Interviewer: The target is an Hpt domain-containing protein from Desulfobacterales: MKQTITVKSKIKKFIPQFLENTKNDIELLKKSLQAKNYDEIHRNAHSMKGYAKPFGFGYLGELAAQLQQAAKDQAFEDAESLIEELDEYYDNIEIVYS

The starting nanobody, numbered sequentially along its chain, is: QVQLQESGGGLVQAGGSLRLSCAASGGTLSLYVMAWFRQAPGKAREFAAGINTFLRLTDYEDSVKGRFTISRDNAKNTMYLQMNSLKPEDTAVYYCAASENKLVLEFSDEENYDYWGKGTQVTVSS

In silico complex, binder last:
Amino acid sequence: MKQTITVKSKIKKFIPQFLENTKNDIELLKKSLQAKNYDEIHRNAHSMKGYAKPFGFGYLGELAAQLQQAAKDQAFEDAESLIEELDEYYDNIEIVYS
Amino acid sequence: QVQLQESGGGLVQAGGSLRLSCAASGGTLSLYVMAWFRQAPGKAREFAAGINTFLRLTDYEDSVKGRFTISRDNAKNTMYLQMNSLKPEDTAVYYCAASENKLVLEFSDEENYDYWGKGTQVTVSS
Repeated sequence: MKQTITVKSKIKKFIPQFLENTKNDIELLKKSLQAKNYDEIHRNAHSMKGYAKPFGFGYLGELAAQLQQAAKDQAFEDAESLIEELDEYYDNIEIVYS
Repeated sequence: QVQLQESGGGLVQAGGSLRLSCAASGGTLSLYVMAWFRQAPGKAREFAAGINTFLRLTDYEDSVKGRFTISRDNAKNTMYLQMNSLKPEDTAVYYCAASENKLVLEFSDEENYDYWGKGTQVTVSS
């Protein structure tokens, strides 16, 4: 389903860099999951939680926080589900500028 | 206390290249946000390039896009400005600046920066 994100117009010029970085991070998460590298999942999720907020992507940050916890717990199935949800969320982003 | 030291300035022919360095020392803070400002003779100081390594963003003033590249070596706590295809209008004192606020997005606002270097002269001859 489409995910409408309201982003402040003053940061519009940075959105392409943000989206590219987020896509690359999600792909790294998928690779880290296959390797069961929970330390890398934890670090990536922590970083993603931090950078989502200033761009107005609150739900991305919420998913990242849950993924960080799942990695800490080494909960493979929870981490897998959250990474799939991150991927679907990313693919359905629609941005509205305010 | 954080201190910033620029180096790499000098005299160069138009069309040439220089690489400026800004080494940060004396601080206990991670300096994720750094920028280069420049002041040409008789002009106000203006933004040239900025980097935020926490948000993984760079930004450039329009007149330097494609010619200047900002980068950061986090292990050495050093920022660089690679300046290619230099023009006489690039002649200026170049200042390094850094911010304690890792969430800075408005790189050109001088009030975002807590620390400033003393500047290094770049002179581009025709």

How does it sit?

Designer: Every structure and outcome here is computed, not measured. CDR2 lies against the target's helices. Binder Phe54 meets target Gly50, Leu55 meets Tyr51, and Leu57 meets Phe14, Gln17 and Phe55. Binder Arg56 and Asp59 form salt bridges with target Asp25 and Lys13. From CDR3, Leu105 and Phe107 cover target Phe14, and Glu106 pairs with target Lys10.

Interviewer: Could the binder edits p.Arg56Thr and p.Leu57Ile cost it some grip?

Designer: Yes, the predicted grip loosens sharply. No reliable pose emerges. Threonine cannot replace Arg56's salt bridge to target Asp25, a plausible cause, though the edits aren't separated.

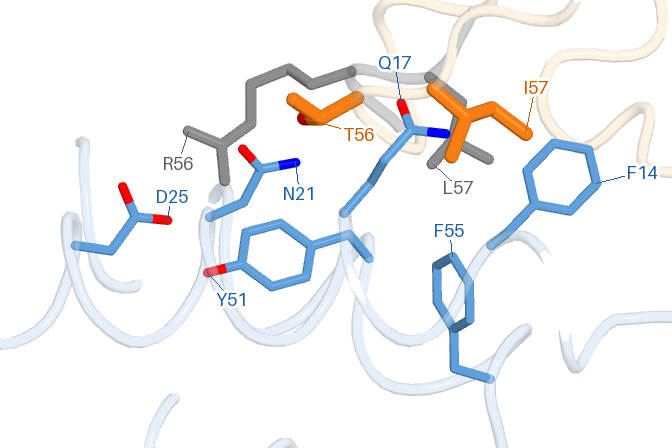
p.Arg56Thr and p.Leu57Ile, overlaid on the earlier pose near target Phe14, Asn21 and Asp25, with old side chains gray, new ones orange and target residues blue. Dashes in these pictures mark polar contacts in a single prediction; some don't hold up in repeat predictions, and the text doesn't count them.

Interviewer: Do p.Leu55Lys and p.Leu103Lys weaken or strengthen binding?

Designer: They greatly weaken predicted binding, leaving the pose uncertain. Leu55 rested on target Tyr51, while CDR3's Leu103 only grazed target Pro54. That nonpolar patch may resist added positive charge.

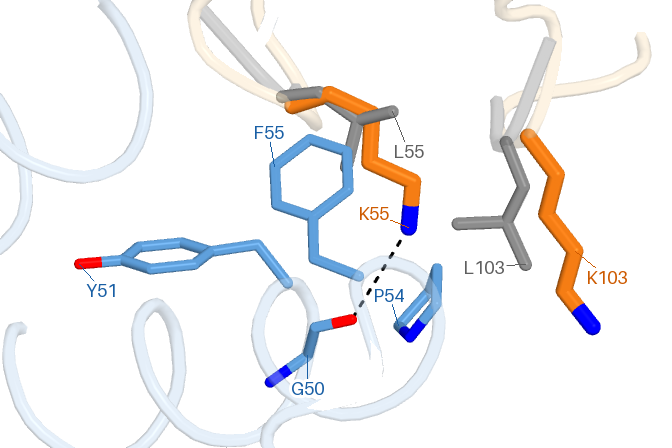
p.Leu55Lys and p.Leu103Lys beside target Tyr51, Pro54 and Phe55.

Interviewer: Evaluate p.Phe54Leu with p.Leu103Thr: better, worse or equivalent?

Designer: About equivalent, as modelled. Position 54 trades target Gly50 for a brush with Tyr51, Thr103 makes no lasting contact, and Arg56 picks up Tyr51. Neither original side chain seems essential.

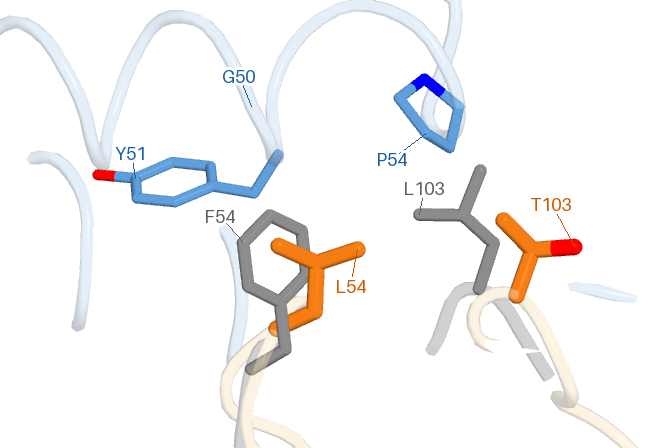
p.Phe54Leu and p.Leu103Thr near target Gly50, Tyr51 and Pro54.

Interviewer: If p.Arg56Ile and p.Phe107Trp were the only differences from the running best, would binding remain the same?

Designer: No, it is expected to fall steeply. No dependable pose forms. Isoleucine cannot pair with target Asp25, and tryptophan may crowd target Phe14.

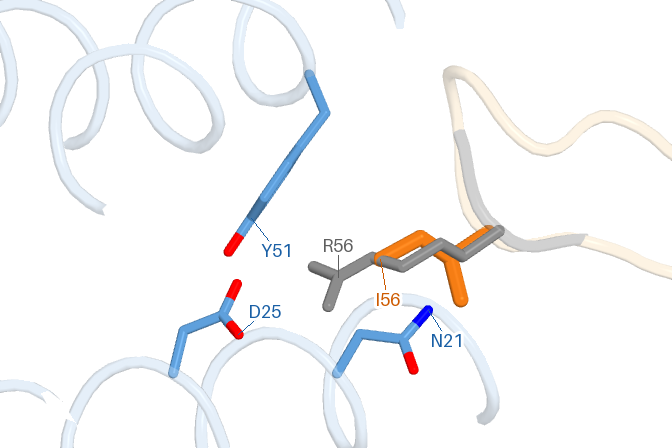
p.Arg56Ile, overlaid on the earlier pose near target Asn21, Asp25 and Tyr51.

Interviewer: Predict the effect of p.Arg56Ala and p.Phe107Tyr on complex formation.

Designer: It is predicted to be strongly disfavoured. The binder sits differently, with neither residue holding the target. Losing the charge at 56 is again a suspect, though never tested alone.

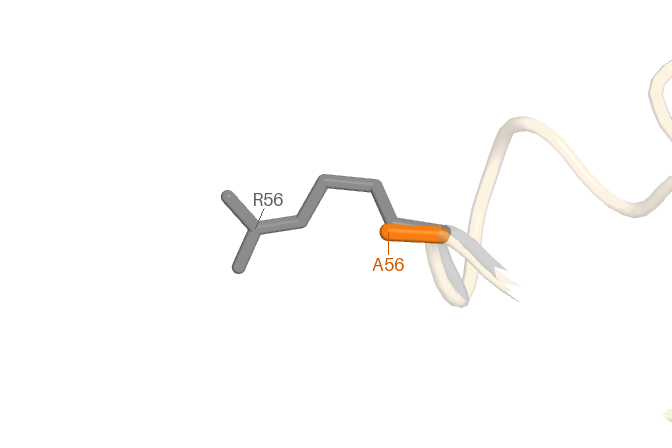
p.Arg56Ala, with the old binder overlaid on the new pose and no target residue near enough to draw.

Interviewer: Could p.Leu57Thr and p.Leu105Trp loosen the grip?

Designer: Yes, considerably, in a prediction that settles on no clear pose. Both leucines lay against target Phe14. Threonine adds polarity there and tryptophan adds bulk, and either could be responsible.

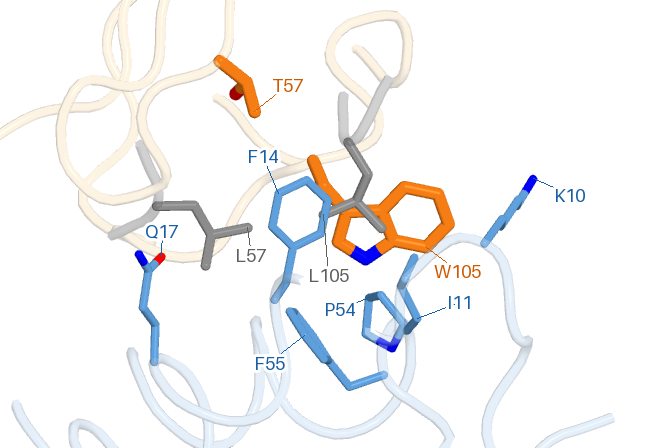
p.Leu57Thr and p.Leu105Trp around target Ile11, Phe14 and Gln17.

Interviewer: Do p.Leu55Thr and p.Phe107Ser strengthen or weaken binding?

Designer: They weaken predicted binding. Thr55 only skims target Asn21, Tyr51 and Phe55, and Ser107 lets go of target Phe14. Binder Phe54 gains Tyr51, apparently too little to offset the lost hydrophobic cover.

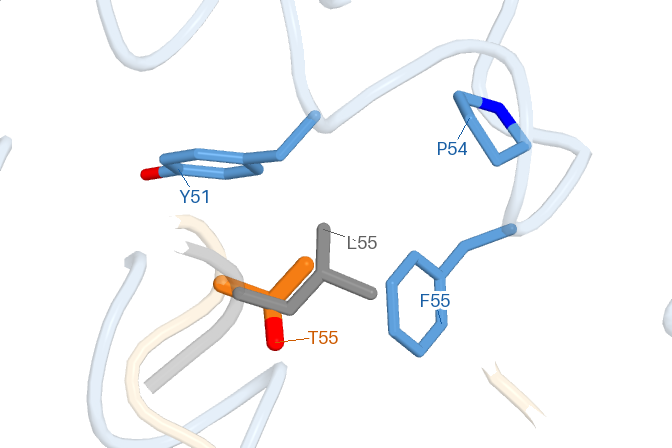
p.Leu55Thr beside target Tyr51, Pro54 and Phe55.

Interviewer: How do p.Leu29Ser and p.Arg56Lys rate?

Designer: A better binder is predicted, and it becomes the running best. Lys56 keeps the salt bridge to target Asp25 and the backbone hydrogen bond to Asn21, and adds contact with Tyr51. Binder Leu55 also reaches target Phe55. CDR1 position 29 stays off the target, so lysine is the likelier contributor.

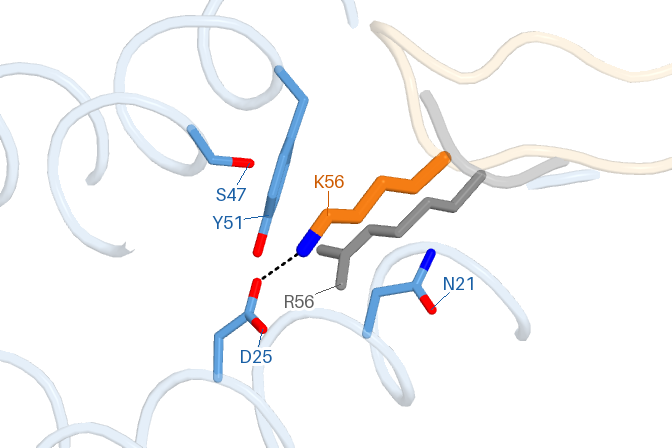
p.Arg56Lys among target Asn21, Asp25, Ser47 and Tyr51.

Interviewer: With p.Leu57Phe and p.Phe107Gln, would binding remain the same?

Designer: No, computed binding drops a long way. Phe57 keeps target Phe14 but loses Gln17 and Phe55, perhaps because its ring fits poorly. Gln107 leaves Phe14, and binder Leu105's new contact with Phe55 doesn't compensate.

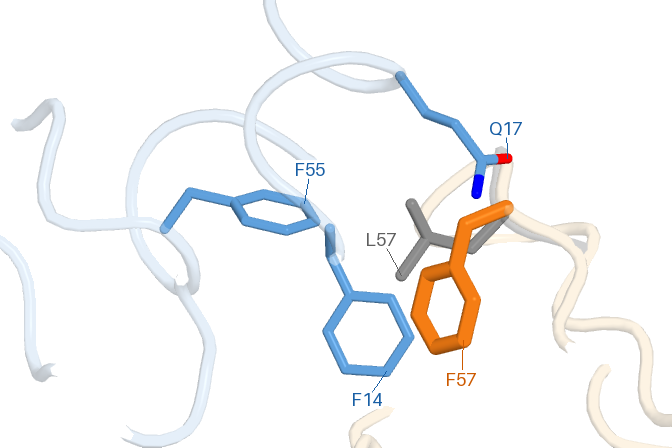
p.Leu57Phe near target Phe14, Gln17 and Phe55.

Interviewer: What do p.Lys56Tyr and p.Thr58Ser do to complex formation?

Designer: They are predicted to disfavour it heavily, with no trustworthy pose. Thr58 bonded to target Gln17 through the backbone, as serine also could, so I suspect the lost charge at 56.

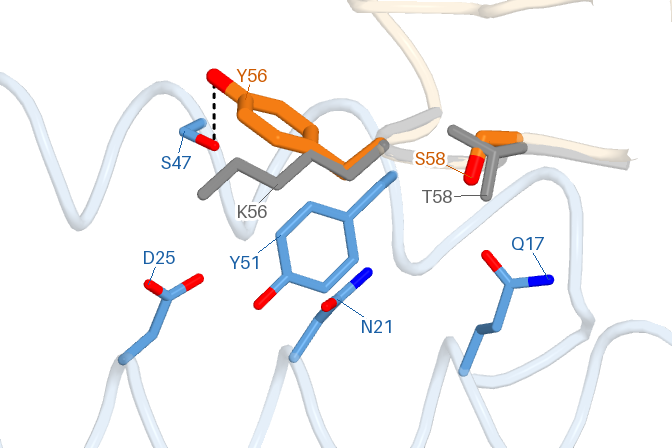
p.Lys56Tyr and p.Thr58Ser near target Gln17, Asn21 and Asp25.

Interviewer: Could p.Leu57Val and p.Leu103Glu cost some grip?

Designer: No, the modelled grip tightens, and both edits join the running best. Val57 holds target Phe14 and Gln17 but gives up Phe55, while Glu103 grazes target Pro54 as leucine did. These contacts don't explain the gain.

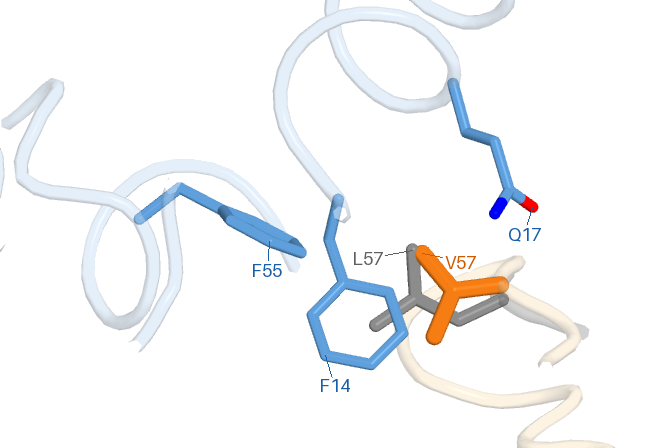
p.Leu57Val beside target Phe14, Gln17 and Phe55.

Interviewer: Do p.Thr58Leu and p.Leu105Tyr weaken or strengthen binding?

Designer: Neither; predicted binding is about steady, so the running best stands. Leu58 preserves the backbone bond to target Gln17. Tyr105 keeps target Ile11 and Phe14 but swaps Phe55 for Lys10, and binder Leu55 loses target Tyr51.

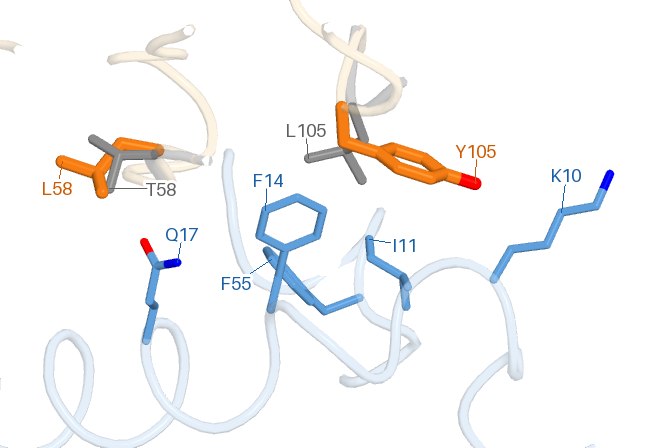
p.Thr58Leu and p.Leu105Tyr near target Lys10, Ile11, Phe14 and Gln17.

Interviewer: Evaluate p.Phe54Tyr with p.Leu55Thr.

Designer: A much worse binder, by prediction. Tyr54 still meets target Gly50. Leu55 by now spans target Tyr51, Pro54 and Phe55, and the shorter threonine misses Tyr51, which may be the cost.

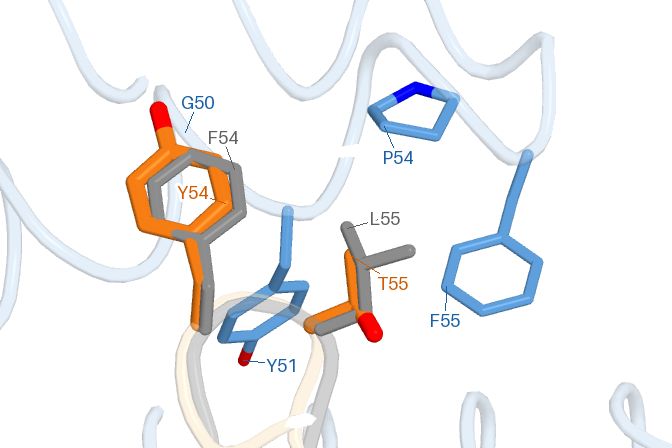
p.Phe54Tyr and p.Leu55Thr against target Gly50, Tyr51, Pro54 and Phe55.

Interviewer: Would binding stay the same with p.Thr58Gln and p.Asp59Asn?

Designer: No, it is expected to decrease. Gln58 retains the backbone bond to target Gln17. Asn59 still touches target Phe14 but, being neutral, loses the Lys13 salt bridge, the likelier cause.

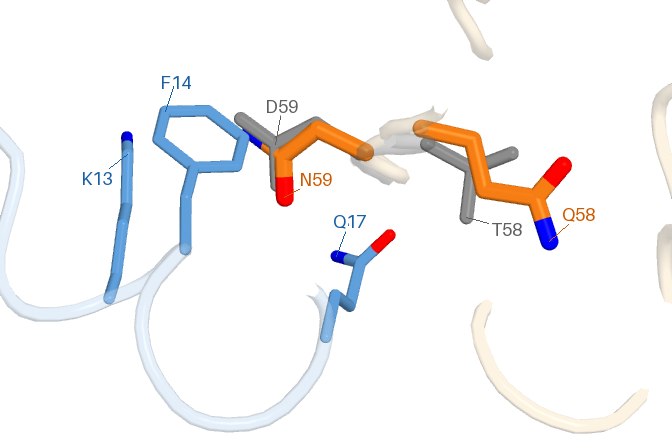
p.Thr58Gln and p.Asp59Asn near target Lys13, Phe14 and Gln17.

Interviewer: Predict how p.Phe54Tyr and p.Val57Ile affect complex formation.

Designer: They are predicted to leave it essentially unaffected, and aren't kept. Tyr54 stays on target Gly50, and Ile57 adds target Phe55 to Phe14 and Gln17. Their tolerance here points to Thr55 and Thr56 as the trouble in their earlier pairings.

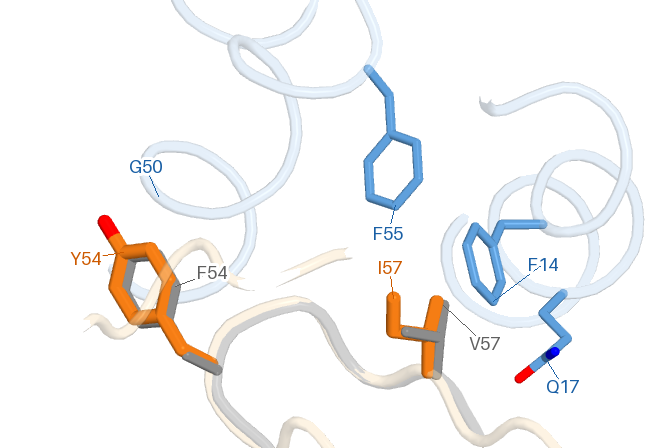
p.Phe54Tyr and p.Val57Ile near target Phe14, Gln17, Gly50 and Phe55.

Interviewer: Could p.Tyr32Glu and p.Leu105Phe loosen the grip?

Designer: No, the predicted grip tightens, giving a new running best. Phe105 keeps target Ile11, Phe14 and Phe55 and extends to Pro54, suggesting that its ring fills this hydrophobic patch more fully. CDR1 position 32 has no lasting contact either way, though its share isn't isolated.

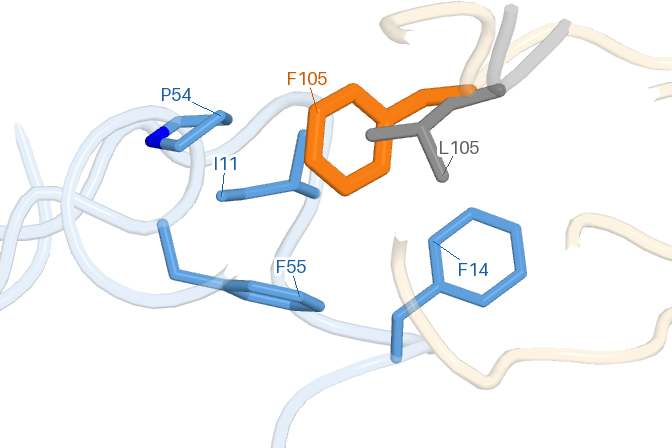
p.Leu105Phe among target Ile11, Phe14, Pro54 and Phe55.

Interviewer: Do p.Leu55Val and p.Phe105Tyr weaken or strengthen binding?

Designer: They weaken modelled binding severely. Val55 loses target Tyr51, and Tyr105 loses target Pro54 and Phe55. Binder Phe54, Lys56 and Glu103 also shed contacts, although Glu106 gains a salt bridge to target Lys13. Tyr105 was tolerated earlier in place of leucine, so shortening position 55 probably matters too.

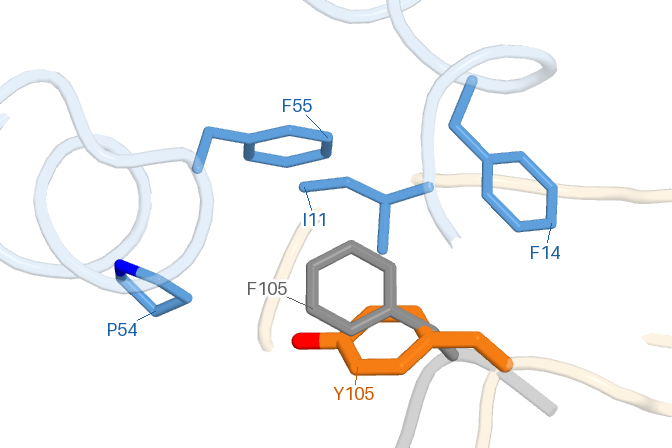
p.Phe105Tyr beside target Ile11, Phe14, Pro54 and Phe55.

Interviewer: Which design is best overall?

Designer: The one carrying p.Leu29Ser, p.Tyr32Glu, p.Arg56Lys, p.Leu57Val, p.Leu103Glu and p.Leu105Phe. It is predicted to bind far better than the start, with a confidently modelled interface: QVQLQESGGGLVQAGGSLRLSCAASGGTSSLEVMAWFRQAPGKAREFAAGINTFLKVTDYEDSVKGRFTISRDNAKNTMYLQMNSLKPEDTAVYYCAASENKEVFEFSDEENYDYWGKGTQVTVSS

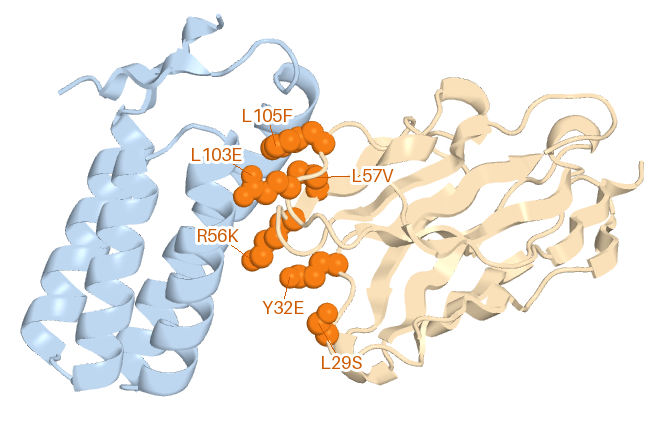
The final complex, with the target pale blue, the binder pale orange and side chains that differ from the start as orange spheres.

Interviewer: What does this target want from a binder?

Designer: The predictions favour hydrophobic cover flanked by salt bridges. For the cover, they favour binder Leu55 across target Tyr51, Pro54 and Phe55, a modest aliphatic residue such as valine at 57, and phenylalanines at 105 and 107 around target Phe14. For the bridges, they favour a positive residue at 56, preferably lysine, facing target Asp25, and Asp59 facing target Lys13. Binder positions 54, 58 and 103 look more forgiving.

With the caution that every step paired its edits, the predictions argue against neutralising 56 or 59, shortening or charging 55, putting a ring or a polar group at 57, using tryptophan at 105, and replacing Phe107.